A phenylalanine stands exposed on a loop of a bacterial CBS domain-containing protein, with a glycine and an aspartate just before it and two more aspartates just after. A binder for this surface has to cover an aromatic ring and satisfy the negative charges around it. The binder here is a nanobody, a single antibody domain that reaches its target mainly through three loops, CDR1, CDR2 and CDR3. No binding experiment informs what follows: the structures and every effect described are computed predictions.

Target: MADPYRKESIMLTVSQLLTNKRTWNEGDFGSNRIERLHTISQACTTLDAARLMNEHRVGSLIVTDGFDDMCGIITERDILTRVIAEERSPIETPVSRVMTREVISCSSTTKLSAVRSMMKDKRIRHIPVIDDGSIVGIISIGDLNAANNADLSIEVKSMREYITQG
Starting nanobody: QVQLVESGGGLVQAGGSLRLSCAASGFTVSTYNMHWYRQAPGKEREWVAAIRAKDGETHYADSVKGRFTISRDNAKNTVYLQMNSLKPEDTAVYYCNVGIINPGGIFRQYWGQGTQVTVSA

A model of the two together, with the target as the first chain:
Amino acid sequence: MADPYRKESIMLTVSQLLTNKRTWNEGDFGSNRIERLHTISQACTTLDAARLMNEHRVGSLIVTDGFDDMCGIITERDILTRVIAEERSPIETPVSRVMTREVISCSSTTKLSAVRSMMKDKRIRHIPVIDDGSIVGIISIGDLNAANNADLSIEVKSMREYITQG
Amino acid sequence: QVQLVESGGGLVQAGGSLRLSCAASGFTVSTYNMHWYRQAPGKEREWVAAIRAKDGETHYADSVKGRFTISRDNAKNTVYLQMNSLKPEDTAVYYCNVGIINPGGIFRQYWGQGTQVTVSA
Repeated sequence: MADPYRKESIMLTVSQLLTNKRTWNEGDFGSNRIERLHTISQACTTLDAARLMNEHRVGSLIVTDGFDDMCGIITERDILTRVIAEERSPIETPVSRVMTREVISCSSTTKLSAVRSMMKDKRIRHIPVIDDGSIVGIISIGDLNAANNADLSIEVKSMREYITQG
Repeated sequence: QVQLVESGGGLVQAGGSLRLSCAASGFTVSTYNMHWYRQAPGKEREWVAAIRAKDGETHYADSVKGRFTISRDNAKNTVYLQMNSLKPEDTAVYYCNVGIINPGGIFRQYWGQGTQVTVSA
């Protein structure tokens, strides 16, 4: 039935990775991989942002408008450099005033090789996935590494079957 | 080139109405979620309303629900904000906005120049 010499590409795009990520979570023991998107409204204070980062142990939050469209990203470094170092009050400074508005992003049709290059070149660990202005997911370097490991495991299985059959 | 041009602002008495227009070029308004924001003197820019590309569903900030209506005319590539029952607190410069990811993988928002709305007591 299956041709043991046929090798198919398993994951080429962000959409395929996001689909497989959901499948892994459904079959996973206790949901070891974190899929949850950490967001904050742009109207919230930078103190709120810092507390959320601390609570969830993340270094950045996706900033949204009033119905979950991404409008920016805020990082620990943004708070340090644009709030603390500028002597602004965290309880009075809204996220929208200090967030990064130009966000390294990709779409569901972006190839994983391009995402990896973007992460390497920009030294970032997470890239929001945006289709038609709406956020549809997030890709981490860990997600890319897990995808590579899955591909390698399948190749090892195929080589083992080829060797043991022939 | 993405360009947004707002118009329709002016001076109006409390309880009055205005209709703002946002003429878009360089992209099709029905393809992207479109937003209105406003900025009052001495305050931060705040989100007001949005219309979703896919289905035209509308969303509003609590402060304007029931008084403002966002709509679009795809043939004119234009987004509107109908503002009724205006209050002095609505006095602001109103901005049209769209978020687009460019070919280089950079998401950013684009803004018009704004149109002034002044509501007198």

Both chains are numbered sequentially from their first residue. The exposed ring is Phe67 of the target, with Asp65 and Asp69 close by. In the starting model, the binder's Trp47, Ala50 and His59 cover Phe67, while Asn33 and His35 in CDR1 form hydrogen bonds with the aspartates. Glu44, in the framework, makes a salt bridge with the target's Arg97. CDR3 runs along target residues 102 to 105, pairing backbone to backbone with Val103 and Ser105. Each candidate below alters the current template, and replaces it only if it is predicted to bind more tightly.

The first candidate carries I101L, in the middle of CDR3. The modelled interaction gets weaker. Ile101 packs against the target's Ser105, whereas Leu101 turns to Ile130. Nearby, His35 gives up its hydrogen bond to Asp69, though Asn33 gains one to Asp65. Isoleucine and leucine are equally greasy, so the difference probably lies in shape and in the polar contacts that shift with it.

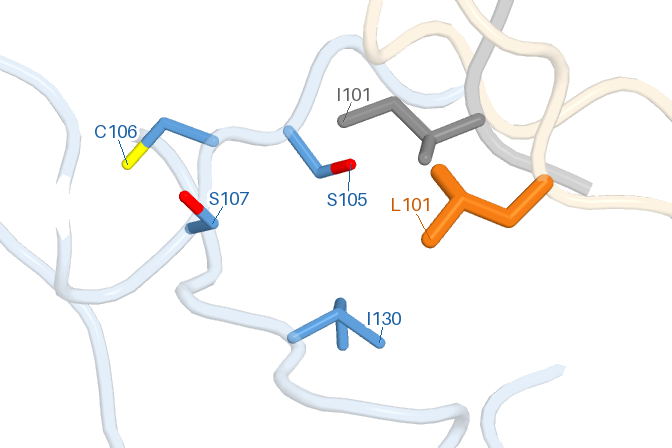
I101L in CDR3, with the old side chain in gray, the new one in orange and the target's Ser105, Cys106, Ser107 and Ile130 in blue. In every panel, a dashed line is a polar contact in that particular model; the text follows the consensus of the predictions, so the two can differ.

The next candidate is R108Y, near the end of CDR3. It is predicted to bind far more weakly than the template. Arg108 lies against the target's Glu102 and forms a salt bridge with it. For the tyrosine variant the model settles on no reliable arrangement, so no new contacts can be read. The likely reason is charge: tyrosine is neutral and cannot replace the arginine's attraction to a glutamate.

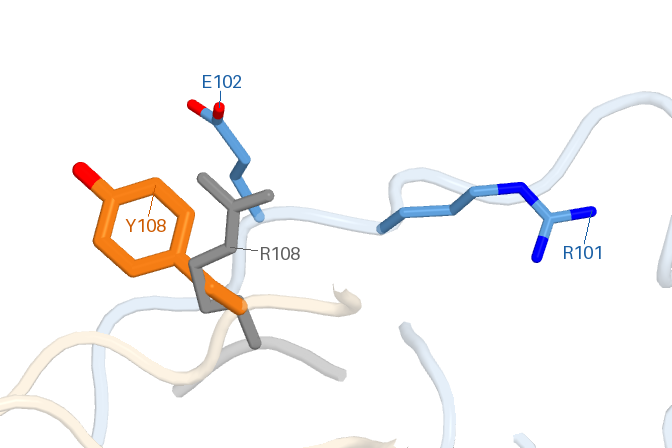
R108Y in CDR3, beside the target's Arg101 and Glu102.

A double mutant follows, with T31V in CDR1 and I106N in CDR3. The modelled interaction gets much weaker, and again no dependable pose emerges. Thr31 only grazes the target's Asp132, while Ile106 packs on Glu102 and Ile104. Asparagine is polar and a poor partner for Ile104, which may explain much of the loss, but the two mutations are not tested apart.

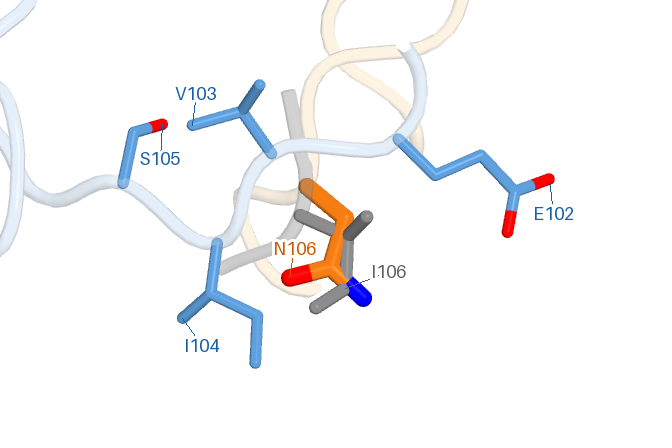
I106N in CDR3, near the target's Glu102, Val103, Ile104 and Ser105.

Position 106 changes again in the next candidate, which pairs I106L with Y32Q in CDR1. This one is predicted to bind more tightly, and both mutations enter the template. Leu106 packs on the same target residues as the isoleucine did, Glu102 and Ile104. Neither Tyr32 nor Gln32 holds a steady contact. The contacts therefore do not explain the gain, and it cannot be assigned to either mutation.

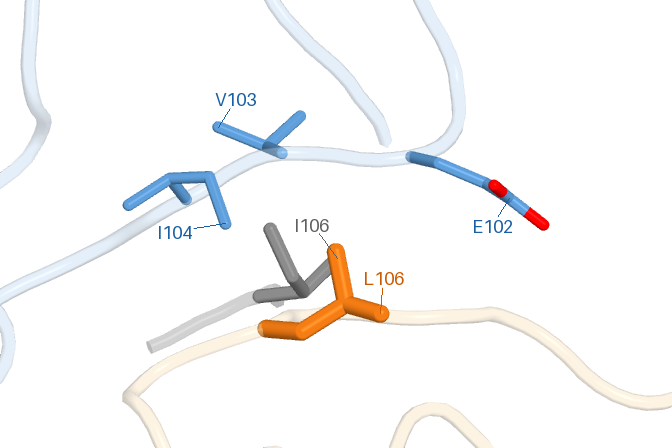
I106L in CDR3, over the target's Glu102, Val103 and Ile104.

Now L106I returns position 106 to isoleucine, together with Q109S at the far end of CDR3. The modelled interaction gets far weaker, with no trustworthy pose. In the template, Gln109 packs on the target's Cys71. Isoleucine at 106 was workable in the starting design, so suspicion falls on Q109S, perhaps because serine is too short to cover Cys71. The pair leaves this unproven.

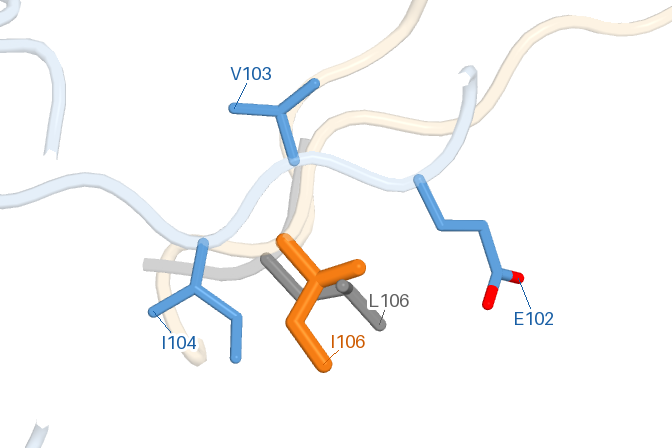
L106I in CDR3, near the target's Glu102, Val103 and Ile104.

The next candidate joins H59Y, in CDR2, to R108Y. It is predicted to bind much more weakly, and its pose is unreliable. His59 packs on Phe67 and Arg108 holds its salt bridge with Glu102. Losing that charge was costly when R108Y was made alone, and the same loss could account for this result. What tyrosine does at position 59 stays hidden.

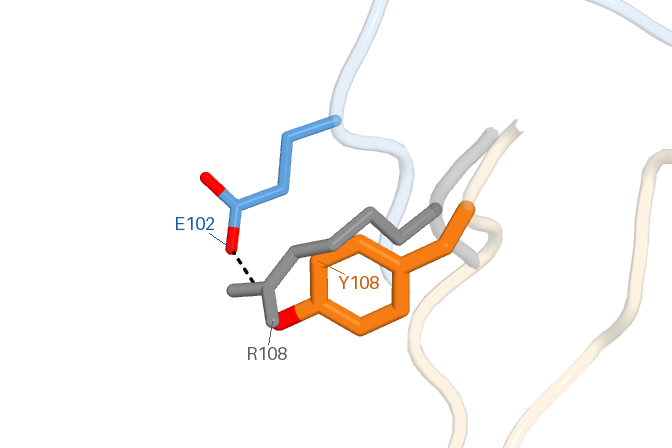
R108Y in CDR3, beside the target's Glu102.

I100L comes next, a single mutation in CDR3. The modelled interaction gets stronger, and Leu100 joins the template. Neither the old side chain nor the new one touches the target steadily. The visible changes are in its neighbors: Asn33 gains a hydrogen bond to Ser134, Ile101 packs on Cys106, and Leu106 reaches Val103. An indirect effect, through a small resettling of the loops, seems the best inference.

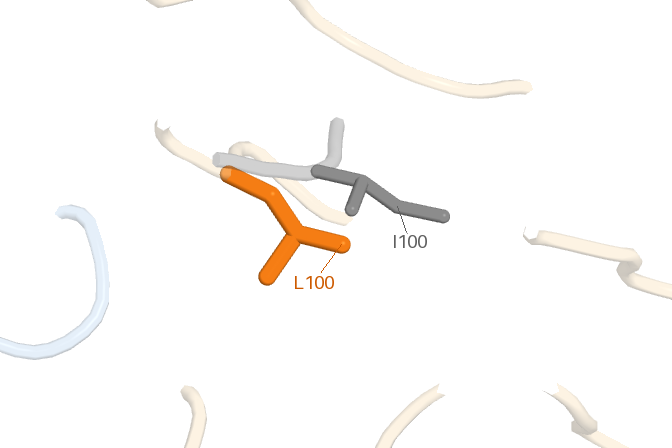
I100L in CDR3, a position with no target residue close enough to be drawn.

Another pair follows: Q32D in CDR1 and G105L in CDR3. The candidate is predicted to bind far more weakly. Leu105 keeps the backbone pairing with Ser105 and adds packing on Cys106, yet Asn33 loses its bond to Ser134 and Ile101 its packing on Ser105. Gln32 had brushed Asp132 and Gly133; an aspartate there would put like charges near each other, a plausible cost, though the leucine may share the blame.

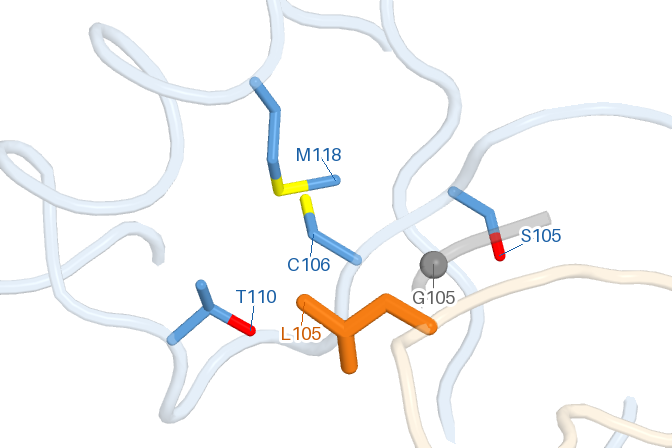
G105L in CDR3, near the target's Ser105, Cys106, Thr110 and Met118.

H59M tests position 59 by itself. The modelled interaction gets weaker. Met59 still packs on Phe67 and even adds Gly66, while Ile101 loses its contact with Cys106. Since the local packing is kept, its quality may matter more than its extent: histidine offers an aromatic ring to Phe67, and methionine does not.

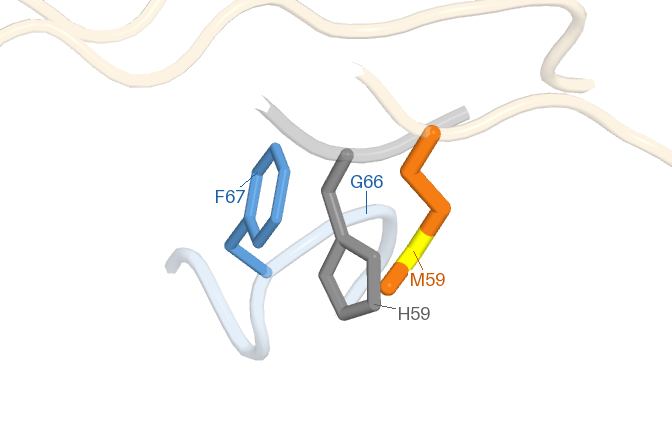
H59M in CDR2, over the target's Gly66 and Phe67.

The next candidate combines Q32H with G99R, at the start of CDR3. It is predicted to bind much more weakly, despite some attractive new contacts. Arg99 forms hydrogen bonds with the backbone of Asp69 and Met70 and packs on Cys71. Against that, Tyr37 loses its hydrogen bond to Gln42 and Glu44 its packing on Pro94. These modest losses do not clearly explain so large a drop; a bulky arginine in place of glycine may strain the loop.

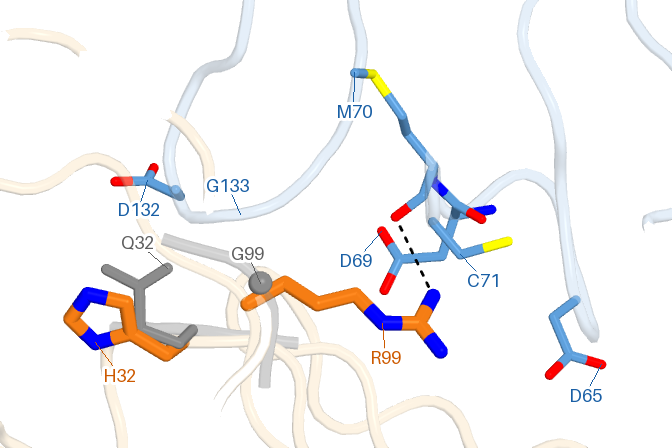
Q32H in CDR1 and G99R in CDR3, near the target's Asp65, Asp69, Met70, Cys71, Asp132 and Gly133.

Position 99 changes again, as G99N, alongside F107W. The modelled interaction gets far weaker, and the pose cannot be trusted. Gly99 merely skims Gly133, whereas Phe107 packs on Met70, Cys71 and Ile130 while its backbone pairs with Val103. Either mutation could be at fault, and this candidate alone does not say which.

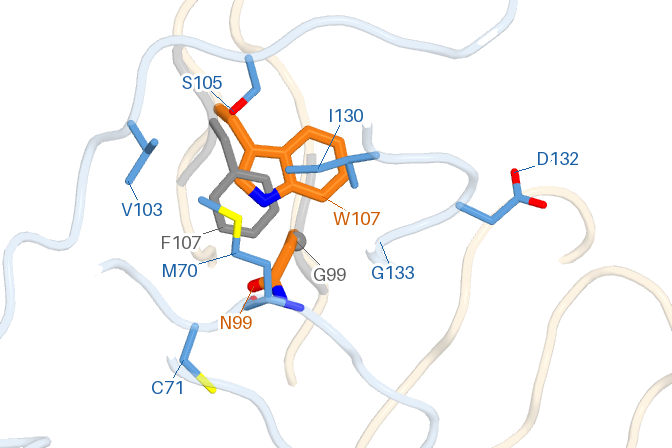
G99N and F107W in CDR3, laid onto the earlier design's pose, near the target's Met70, Cys71, Val103, Ser105, Ile130, Asp132 and Gly133.

F107W appears once more, now with R52K in CDR2. The predicted binding is essentially unchanged, and the template stays as it is. Trp107 packs on the residues phenylalanine held, adds Val103 and keeps the backbone pairing. Lys52 still packs on Phe67, as Arg52 did. Both are aromatic swaps or like-for-like charge swaps, which fits the neutral result. It also shifts suspicion for the previous loss toward G99N.

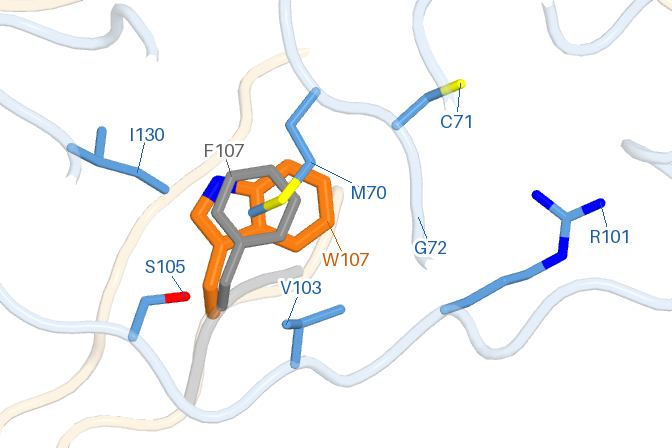
F107W in CDR3, near the target's Met70, Cys71, Gly72, Arg101, Val103, Ser105 and Ile130.

Q32N and Q109F make up the following candidate. It is predicted to bind far more weakly. Phe109 packs on Cys71 and gains Met70, but Phe107 loses Cys71, and Tyr37 drops its bond to Gln42. The larger ring at 109 may crowd its aromatic neighbor, although Q32N is also present and the two are not separated.

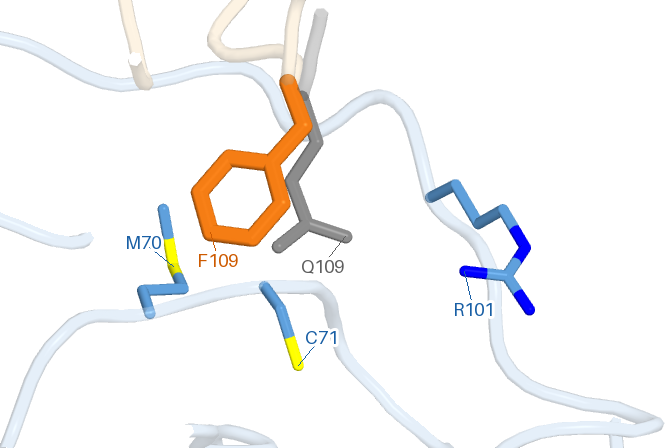
Q109F in CDR3, near the target's Met70, Cys71 and Arg101.

Q109F stays under test in a candidate that adds F107R. The modelled interaction gets much weaker, with no reliable pose. Phe107 sits among Met70, Cys71 and Ile130, a largely greasy setting where a charged arginine is probably unwelcome. Q109F was also part of the preceding loss, so the blame may be shared.

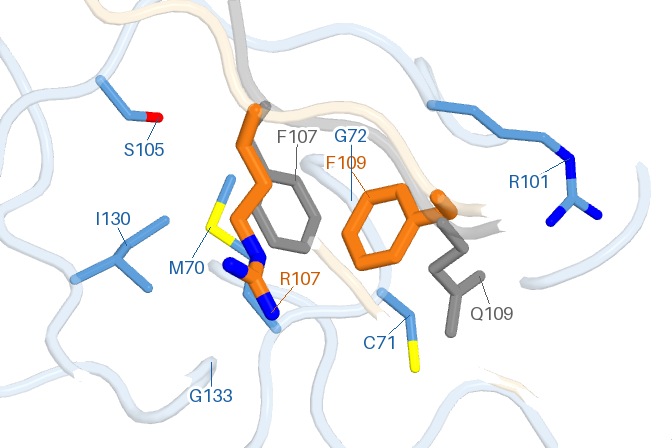
F107R and Q109F in CDR3, laid onto the earlier design's pose, near the target's Met70, Cys71, Gly72, Arg101, Ser105, Ile130 and Gly133.

A53T, in CDR2, is a small change made alone. Even so, it is predicted to bind far more weakly. Ala53 only grazes Asp132, and Thr53 has no steady contact. The losses appear in CDR1, where Asn33 gives up Ser134 and His35 gives up Asp69. Threonine's extra bulk may push the loops out of register with these partners.

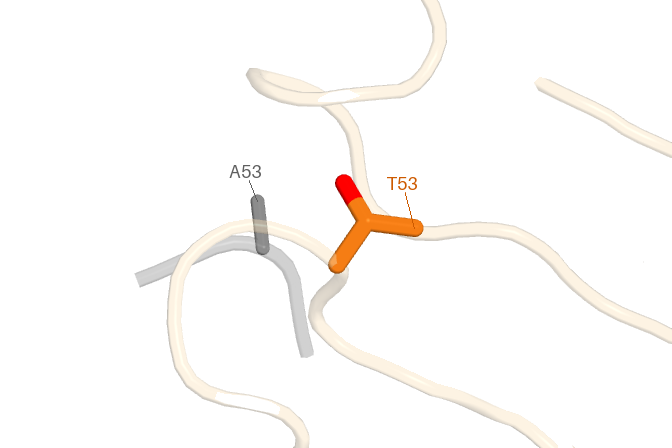
A53T in CDR2, with the old binder laid onto the new pose and no target residue close enough to be drawn.

The next candidate brings I101L back, with T28S in CDR1. This time the modelled interaction gets stronger, and both mutations are adopted. Leu101 packs on Ser105, Cys106 and Ser107, giving up Ile130, and Gln32 gains a hydrogen bond to the backbone of Gly133. Residue 28 touches nothing steadily. I101L was unfavorable in the starting design, so its value seems to depend on the surrounding sequence, or on T28S; the pair cannot decide.

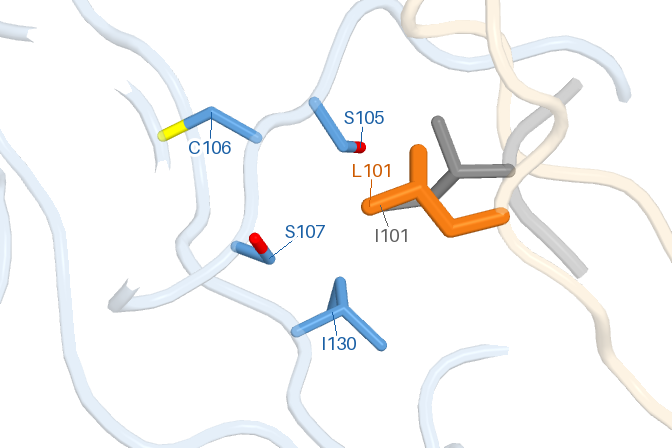
I101L in CDR3, near the target's Ser105, Cys106, Ser107 and Ile130.

This last template is the best design overall, and is predicted to bind far more tightly than the starting nanobody. It carries T28S, Y32Q, I100L, I101L and I106L.

Final design: QVQLVESGGGLVQAGGSLRLSCAASGFSVSTQNMHWYRQAPGKEREWVAAIRAKDGETHYADSVKGRFTISRDNAKNTVYLQMNSLKPEDTAVYYCNVGLLNPGGLFRQYWGQGTQVTVSA

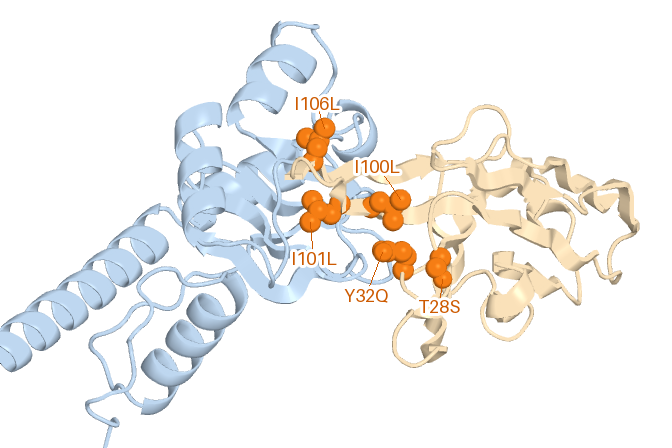
The whole final complex, with the target in pale blue, the binder in pale orange and the side chains that differ from the start as orange spheres.

The predictions favor a binder that keeps Phe67 covered, with Trp47, Ala50 and an aromatic His59; methionine at 59 is weaker. Asn33 and His35 supply polar partners for Asp65, Asp69 and Ser134, and Glu44 answers Arg97. These residues are never varied, so their importance is read from contacts alone. In CDR3, position 107 wants an aromatic side chain, phenylalanine or probably tryptophan, over Met70 and Ile130. Position 106 suits a greasy residue, with leucine in the best design. Arg108 is best kept: its salt bridge with Glu102 is absent from the final model's main contacts, but replacing it with tyrosine was costly in an earlier one. Gln109 also looks worth keeping, since serine and phenylalanine appear only in losing pairs. The predictions advise against bulk at Ala53, and, less certainly, at Gly99 and Gly105. At position 32, glutamine is the safer choice, because aspartate, histidine and asparagine all occur in weaker pairs. Leucine at 101 helps only in the later setting, a reminder to retest a mutation when its neighbors change.